Designing a minibinder against the molybdopterin synthase sulfur carrier subunit

The target is the molybdopterin synthase sulfur carrier subunit from Alcaligenaceae.

Target sequence: MPRQETNVANPATITVLYFAQVAELTGQRHESCPFDAPITGSDWLAQLEARFPQLAPVTRLKLAVNQYHVPHDTLIQPGDEVAVFEPVTGG

Starting binder sequence: QSFKEMIQEAIDYVEDFGAGLGITKRSIRRFLAEMARRNRGTAIARIFRRYIRELDKMPDSPASYSEYVILLVRVRQALRNLKAAA

Predicted structure:
């Protein structure tokens, strides 16, 4: 019988890092979010937009997953570190 | 102040810098150099100096903004790894 803790979804979270304007608009530097199944960056950003409508449109934001800049169709998986930031501002 | 607390303080400073506006090659370099100076003689300072060398390889351009952010992510993670090992 598998133990409860042997499930690989036991650390069923991602660590989210917020930079620059994204940090200001969310009011956070980082958080640990529940995350038990892979979804694309696009789907995850839509969930983030629902929490923080002021980030809209989230299609403008950039993602880094596990220290690599990735396109929005990349799968995010439980245990990942996800950094969210905007492109260079108009200045 | 314990070594783990010194590392956590450094992590907090990195996060606060990353949350600010005006992330440029020049501002990151000044920040990393200041952190290395504050932590002189420690593994913390060695991490910051390593990332100064990495930063110096990057173009000085607004087009490199994503690389600058990712460098800060890597600095933060290196400090977290050091804390876990301490």

Every structure and binding outcome here is computed, and none has been measured.

1. Swapping Val73Asn + Gln77Lys into the starting design, our first baseline, is predicted to leave a far weaker binder. In binder helix 4, Val73 rests against target Leu17 and Phe19, while Gln77 grazes target Gln67 and Glu81. The mutant cannot be placed reliably on the target. Burying a polar amide against hydrophobic residues is a plausible cost, though the lysine may contribute.

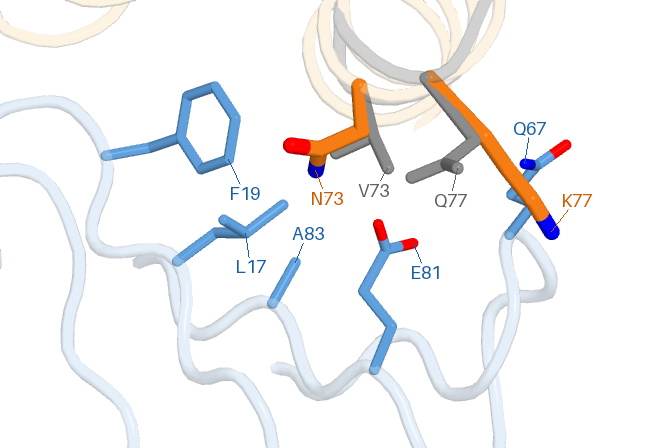
Val73Asn + Gln77Lys laid onto the baseline pose, with old side chains gray, new ones orange, and target Leu17, Phe19, Gln67 and Glu81 blue. These views use one predicted model apiece and draw its polar contacts as dashes; the discussion ignores those that don't recur across predictions.

2. Leu21Ala + Ser66Glu + Val73Ala versus the baseline gives the baseline a large predicted advantage. Binder loop residue Leu21 touches target Ala20 and Gln21, and Ser66 in helix 4 meets target Phe85. No dependable pose emerges. Both alanines remove hydrophobic surface, and glutamate adds length and charge, but these effects cannot be separated.

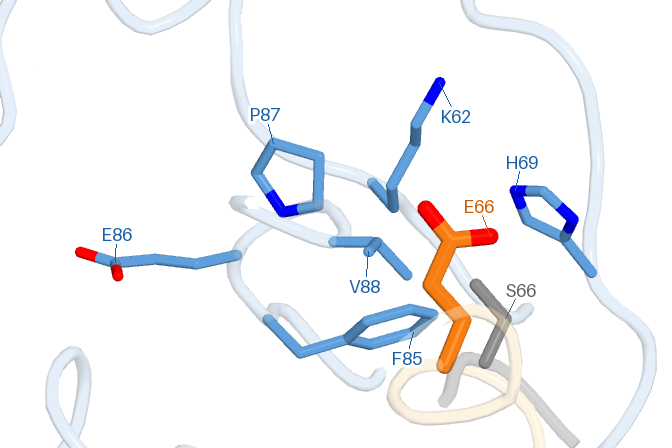
Ser66Glu near target Lys62, His69, Phe85 and Glu86.

3. In predicted binding, the Glu15Lys + Arg74Lys mutant is severely impaired. Binder Glu15, in helix 1, lies against target Arg29, and binder Arg74 hydrogen-bonds to the backbone of target Gln67. The mutant's placement is uncertain. Lys15 may repel the target arginine, while Lys74 keeps its charge but lacks arginine's reach and hydrogen-bonding geometry.

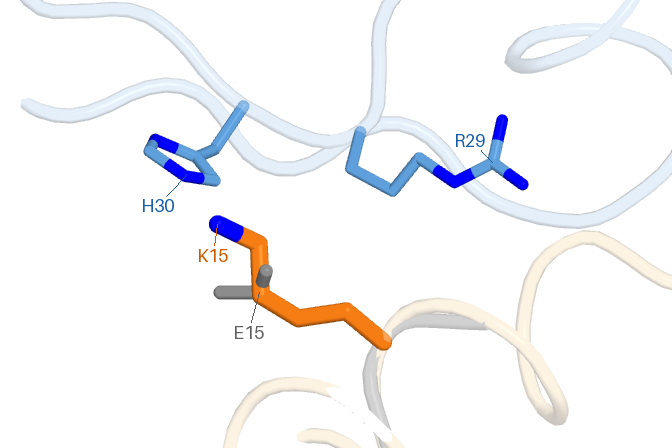
Glu15Lys laid onto the baseline pose beside target Arg29 and His30.

4. Introducing Glu15Thr + Ser66Tyr + Val69Tyr is expected to weaken binding greatly. Binder Val69 sits against target Phe19 and Phe85, with Ser66 also touching the latter ring. The mutant finds no convincing pose. Two tyrosines may overcrowd this patch, and threonine removes a negative charge near target Arg29.

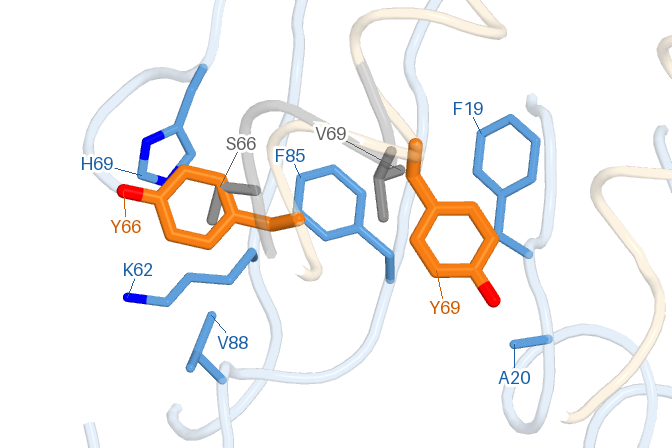
Ser66Tyr + Val69Tyr with target Phe19, Lys62, His69 and Phe85.

5. Ala19Leu + Leu21Tyr + Tyr65Leu against the baseline is a heavy predicted loss for the mutant. Binder Ala19 touches target Arg29, and binder Tyr65 lies on target Pro87 and Val88. With no reliable new pose, we can only suspect crowding at positions 19 and 21, or the loss of a broad aromatic surface at 65.

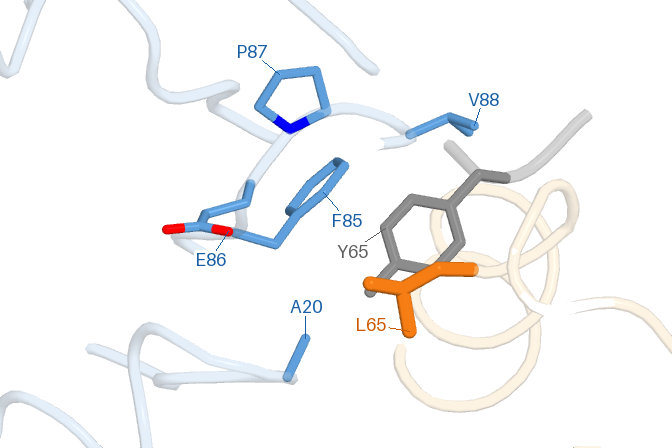
Tyr65Leu beside target Phe85, Pro87 and Val88.

6. Binding-wise, Ala19Asp + Arg76Leu + Gln77Thr is modelled as greatly impaired. Binder Arg76 originally leans on target Leu17. Leucine there looks chemically reasonable, as does aspartate near target Arg29, yet no trustworthy complex results. The old contacts do not readily explain this.

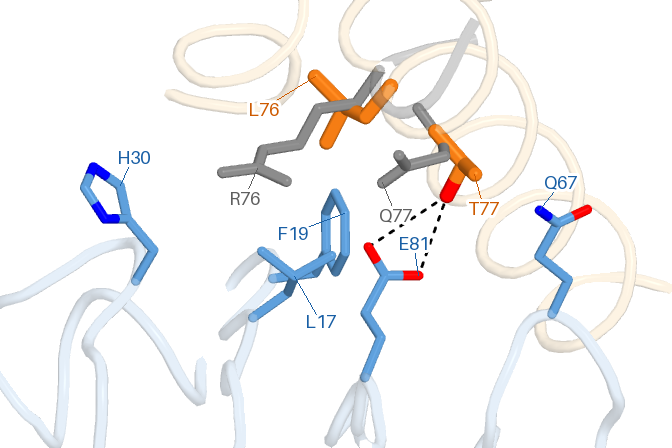
Arg76Leu + Gln77Thr near target Leu17, Gln67 and Glu81.

7. Swapping in Glu15Gln + Tyr65Phe + Val69Lys is predicted to leave a much weaker binder. Its position on the target is unresolved. The first two edits roughly preserve shape, so suspicion falls on Lys69, which would bring a charge against target Phe19 and Phe85, although that edit is not tested alone.

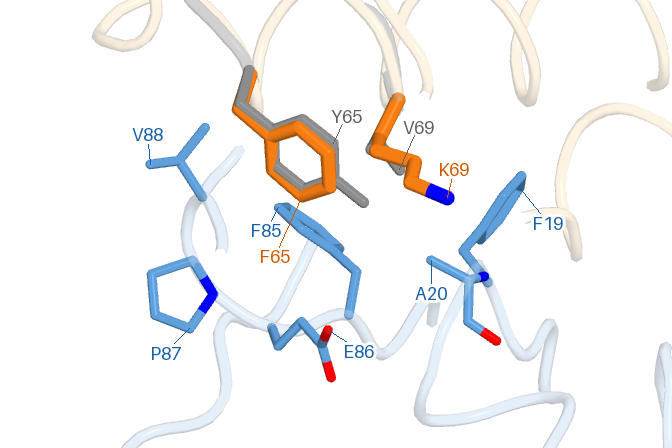
Tyr65Phe + Val69Lys laid onto the baseline pose with target Phe19, Phe85 and Val88.

8. Between Glu15Asp + Tyr65Asn + Ile70Lys and the baseline, the prediction strongly favors the baseline. Binder Ile70 contacts target Ala64 and His69. The mutant, which has no credible pose, trades that isoleucine and the Tyr65 ring for polar groups, probably eroding the hydrophobic face of helix 4. It also shortens the acid near target Arg29.

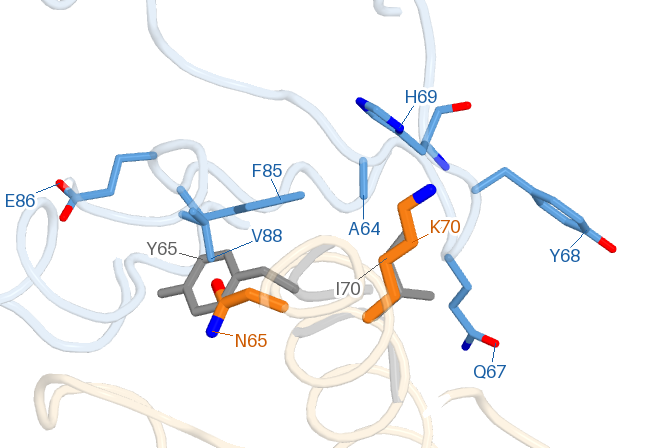
Tyr65Asn + Ile70Lys laid onto the baseline pose with target Ala64, His69 and Val88.

9. Computed binding of Glu15Leu + Ala19Leu + Arg76Glu is badly impaired. The mutant cannot be positioned with confidence. The leucines replace an acid and a small side chain beside target Arg29, possibly a poor match for its charge, while Glu76 reverses the binder's charge next to target Leu17.

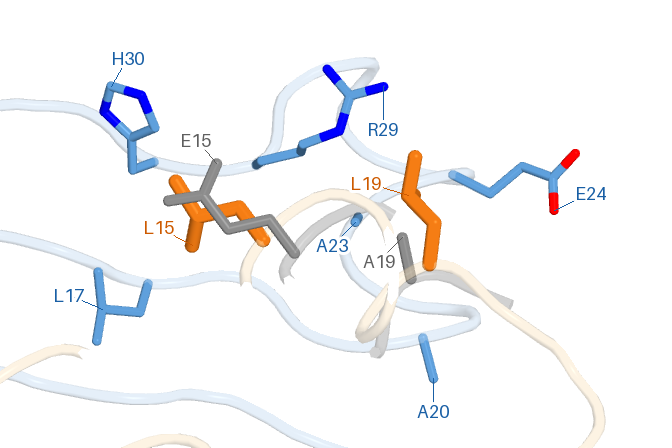
Glu15Leu + Ala19Leu near target Ala20, Arg29 and His30.

10. Putting in Glu15Tyr + Ala19Val + Gln77Arg is expected to make binding far weaker. Again there is no reliable pose. Helix 1 loses an acid and gains bulk beside target Arg29, which may be the problem. The role of Arg77, replacing a weakly engaged glutamine, cannot be read separately.

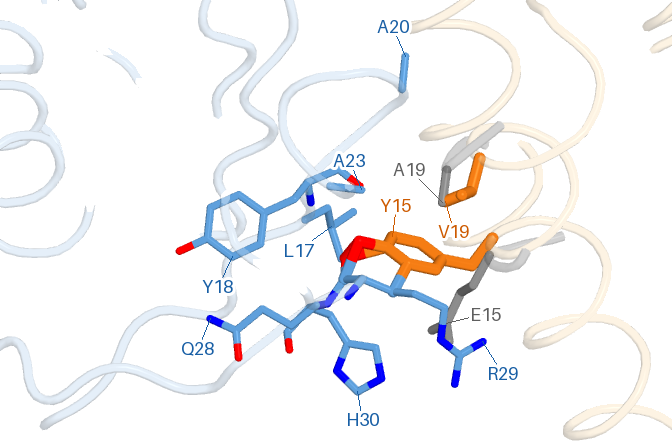
Glu15Tyr + Ala19Val near target Ala20, Arg29 and His30.

11. Leu21Gly + Val69Ile versus the baseline gives the mutant the predicted advantage. Gly21 gives up leucine's contacts with target Ala20 and Gln21. Ile69 keeps target Phe19 and Phe85, and binder Ser66 now reaches target His69. A slightly larger aliphatic group may fit the rings well, or glycine may relax the loop. This mutant becomes the baseline.

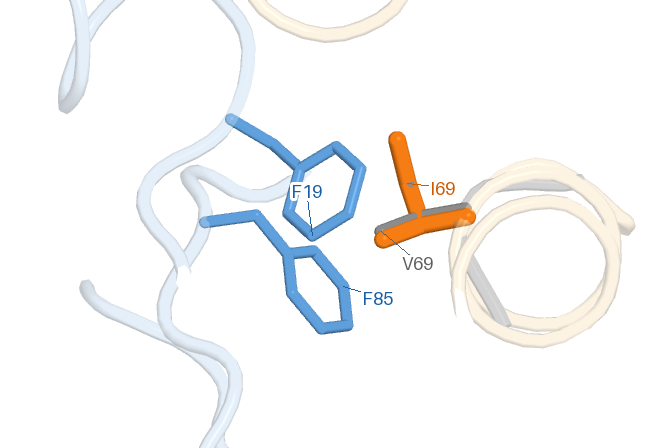
Val69Ile with target Phe19 and Phe85.

12. Binding-wise, Gly18Val + Ile69Val is predicted to be impaired. In helix 1, Val18 keeps glycine's backbone hydrogen bond to target Ala20 and adds contact with target Leu17 and Phe19, while Val69 still meets both phenylalanines. Elsewhere, gains include a hydrogen bond from binder Glu15 to target His30, but binder Glu15, Ile70 and Val73 lose target Arg29, Ala64 and Leu17, respectively. The new bulk may shift the binder's seating.

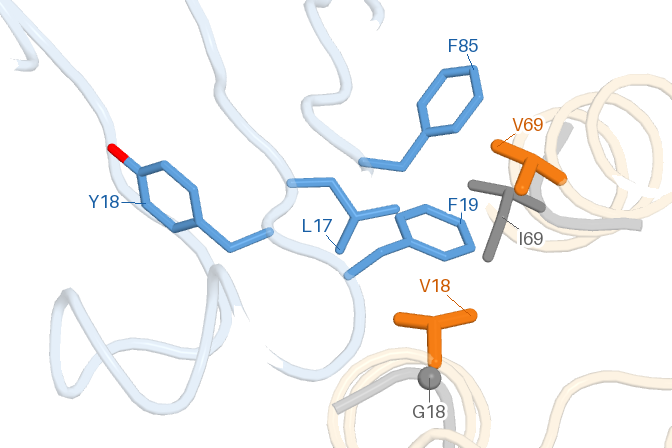
Gly18Val + Ile69Val with target Leu17, Phe19 and Phe85.

13. Swapping in Ser66Asp + Ile69Val + Gln77Arg is predicted to leave a stronger binder. Asp66 stays on target Phe85 and forms a salt bridge with target Lys62. Arg77 lies along target Gln67 and bridges to target Glu81. Val69 keeps both rings, though binder Ile70 loosens from target Ala64 and Gln67. The charge pairs are the likeliest benefit, but neither is isolated, and Arg77 also appears in mutant 10, so context matters. All three edits enter the baseline.

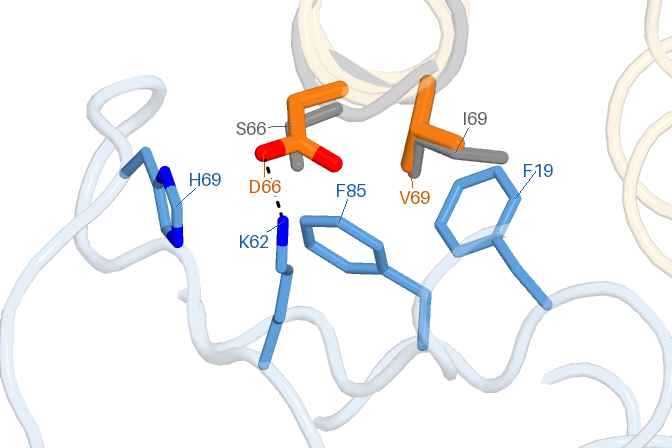
Ser66Asp + Ile69Val with target Phe19, Lys62, His69 and Phe85.

14. Asp16Glu + Asp66Ser + Arg76Thr against the baseline gives the baseline a wide predicted lead. Glu16 still touches target Arg29 but loses aspartate's salt bridge to it. Ser66 keeps target Phe85 but drops target Lys62. Thr76 makes no lasting contact, whereas the baseline's Arg76 meets target Leu17 and pairs with target Glu81. Together, these losses suggest that the salt bridges matter, and that retaining a charge need not retain its pairing.

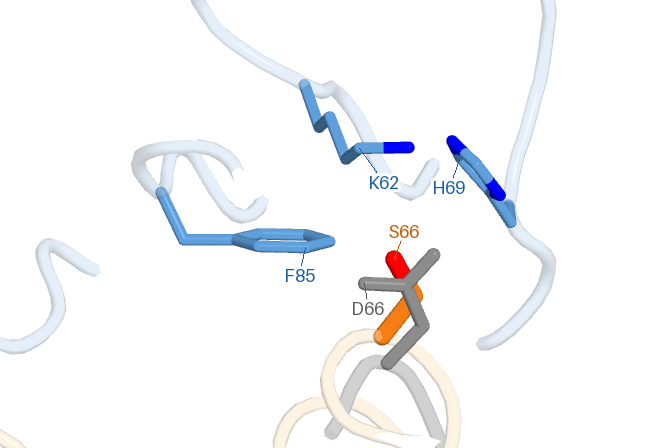
Asp66Ser beside target Lys62, His69 and Phe85.

15. In modelled binding, Gly20Val + Val73Leu is essentially unchanged. Binder loop position 20 only brushes the target with either residue. Leu73 keeps target Phe19 and Gln67 and exchanges target Leu17 for Ala83. Among other shifts, binder Ile23 gains target Phe19 as binder Leu72 loses it. Gains and losses appear to balance, and the baseline stays.

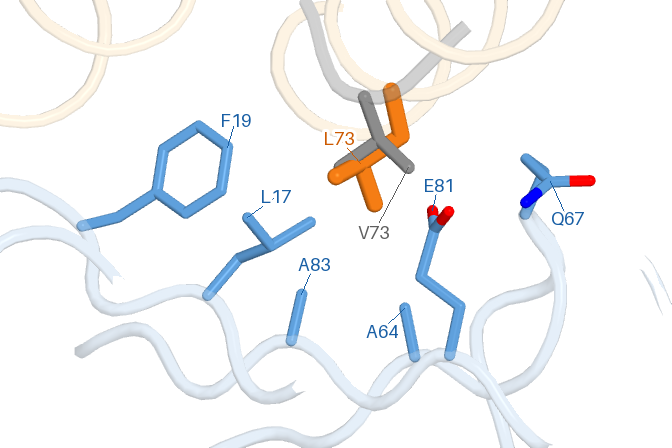
Val73Leu with target Leu17, Phe19, Gln67 and Ala83.

16. Introducing Pro62Trp + Tyr65Val is expected to leave a far weaker binder. In the baseline, Tyr65 rests on target Val88, which loop residue Pro62 just skims. The mutant has no dependable placement. Valine may be too short to replace the ring, and exchanging proline for tryptophan may disturb the approach to helix 4.

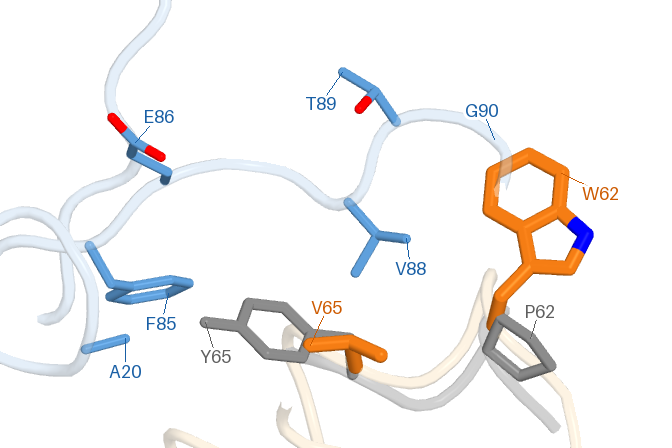
Pro62Trp + Tyr65Val near target Phe85, Val88 and Thr89.

17. Comparing Ile70Trp + Arg74Thr + Arg77Leu with the baseline, the prediction heavily favors the baseline. No reliable complex emerges. Leucine cannot keep the salt bridge to target Glu81, and threonine probably cannot reach the backbone of target Gln67. Binder Ile70 makes only light contact around target Ala64 and His69, but that need not mean there is room for tryptophan.

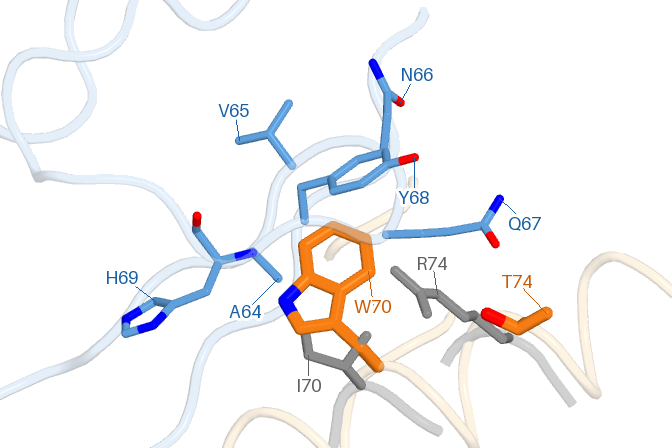
Ile70Trp + Arg74Thr laid onto the baseline pose with target Ala64, Gln67, Tyr68 and His69.

18. Binding-wise, Pro62Phe + Asp66Ser + Val69Ala is computed to be severely impaired. Its pose is uncertain. Serine removes the charge that pairs with target Lys62, alanine offers less surface to target Phe19 and Phe85, and the binder loop again loses its proline. Any of these could contribute.

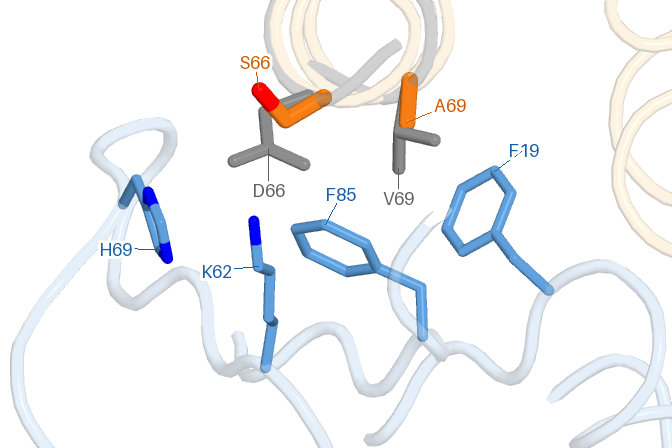
Asp66Ser + Val69Ala laid onto the baseline pose with target Phe19, Lys62 and Phe85.

19. Swapping in Gly21Gln + Ala33Val + Met58Ile is predicted to strengthen binding. Binder Gln21 lightly brushes target Glu24, where glycine has no lasting contact. Position 33 in helix 2 and loop position 58 make no steady target contact before or after. The contacts do not explain the gain, though an effect on the binder's own fold is possible. These edits are kept.

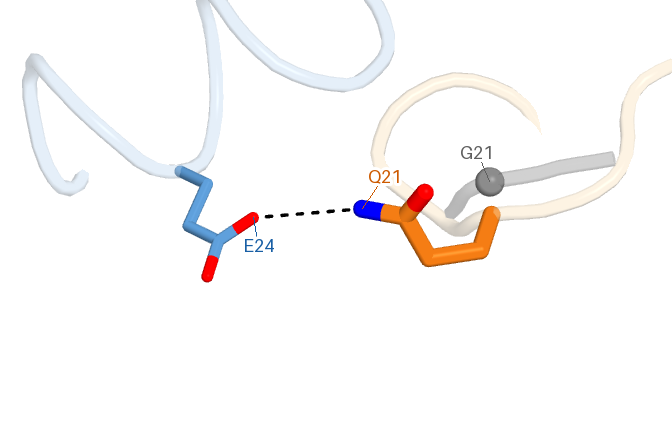
Gly21Gln near target Glu24.

Mutant 19 is the best design overall, with a confidently modelled interface and far better predicted binding than the start. Its net edits are Leu21Gln + Ala33Val + Met58Ile + Ser66Asp + Gln77Arg.

Final binder sequence: QSFKEMIQEAIDYVEDFGAGQGITKRSIRRFLVEMARRNRGTAIARIFRRYIRELDKIPDSPASYDEYVILLVRVRRALRNLKAAA

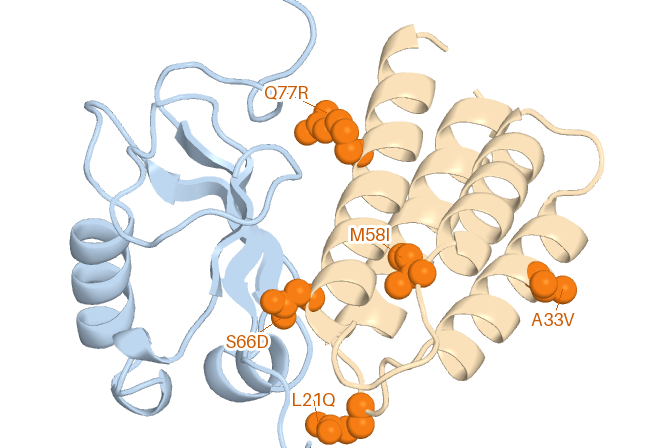
The final complex, with the target pale blue, the binder pale orange, and side chains that differ from the start as orange spheres.

Since every mutant combines edits, preferences at single positions remain inferences. The predictions favor a hydrophobic center on binder helix 4, where positions 69, 72 and 73 cover target Leu17, Phe19 and Phe85. Valine or isoleucine suits 69, leucine serves at 72, and valine or leucine suits 73. Alongside, binder Tyr65 covers target Val88 and binder Ile70 meets target His69.

Around this center, the predictions favor matched polar groups: binder Asp66 with target Lys62, binder Arg76 and Arg77 with target Glu81, and binder Arg74 with the backbone of target Gln67. On helix 1, they favor acidic Glu15 and Asp16 and a small Ala19 facing target Arg29, with Gly18 bonding to the backbone of target Ala20. They disfavor combinations that put polar, very small or aromatic side chains at 69 or 73, add bulk at 18 or 19, replace Pro62 or Tyr65, or break the surrounding salt bridges.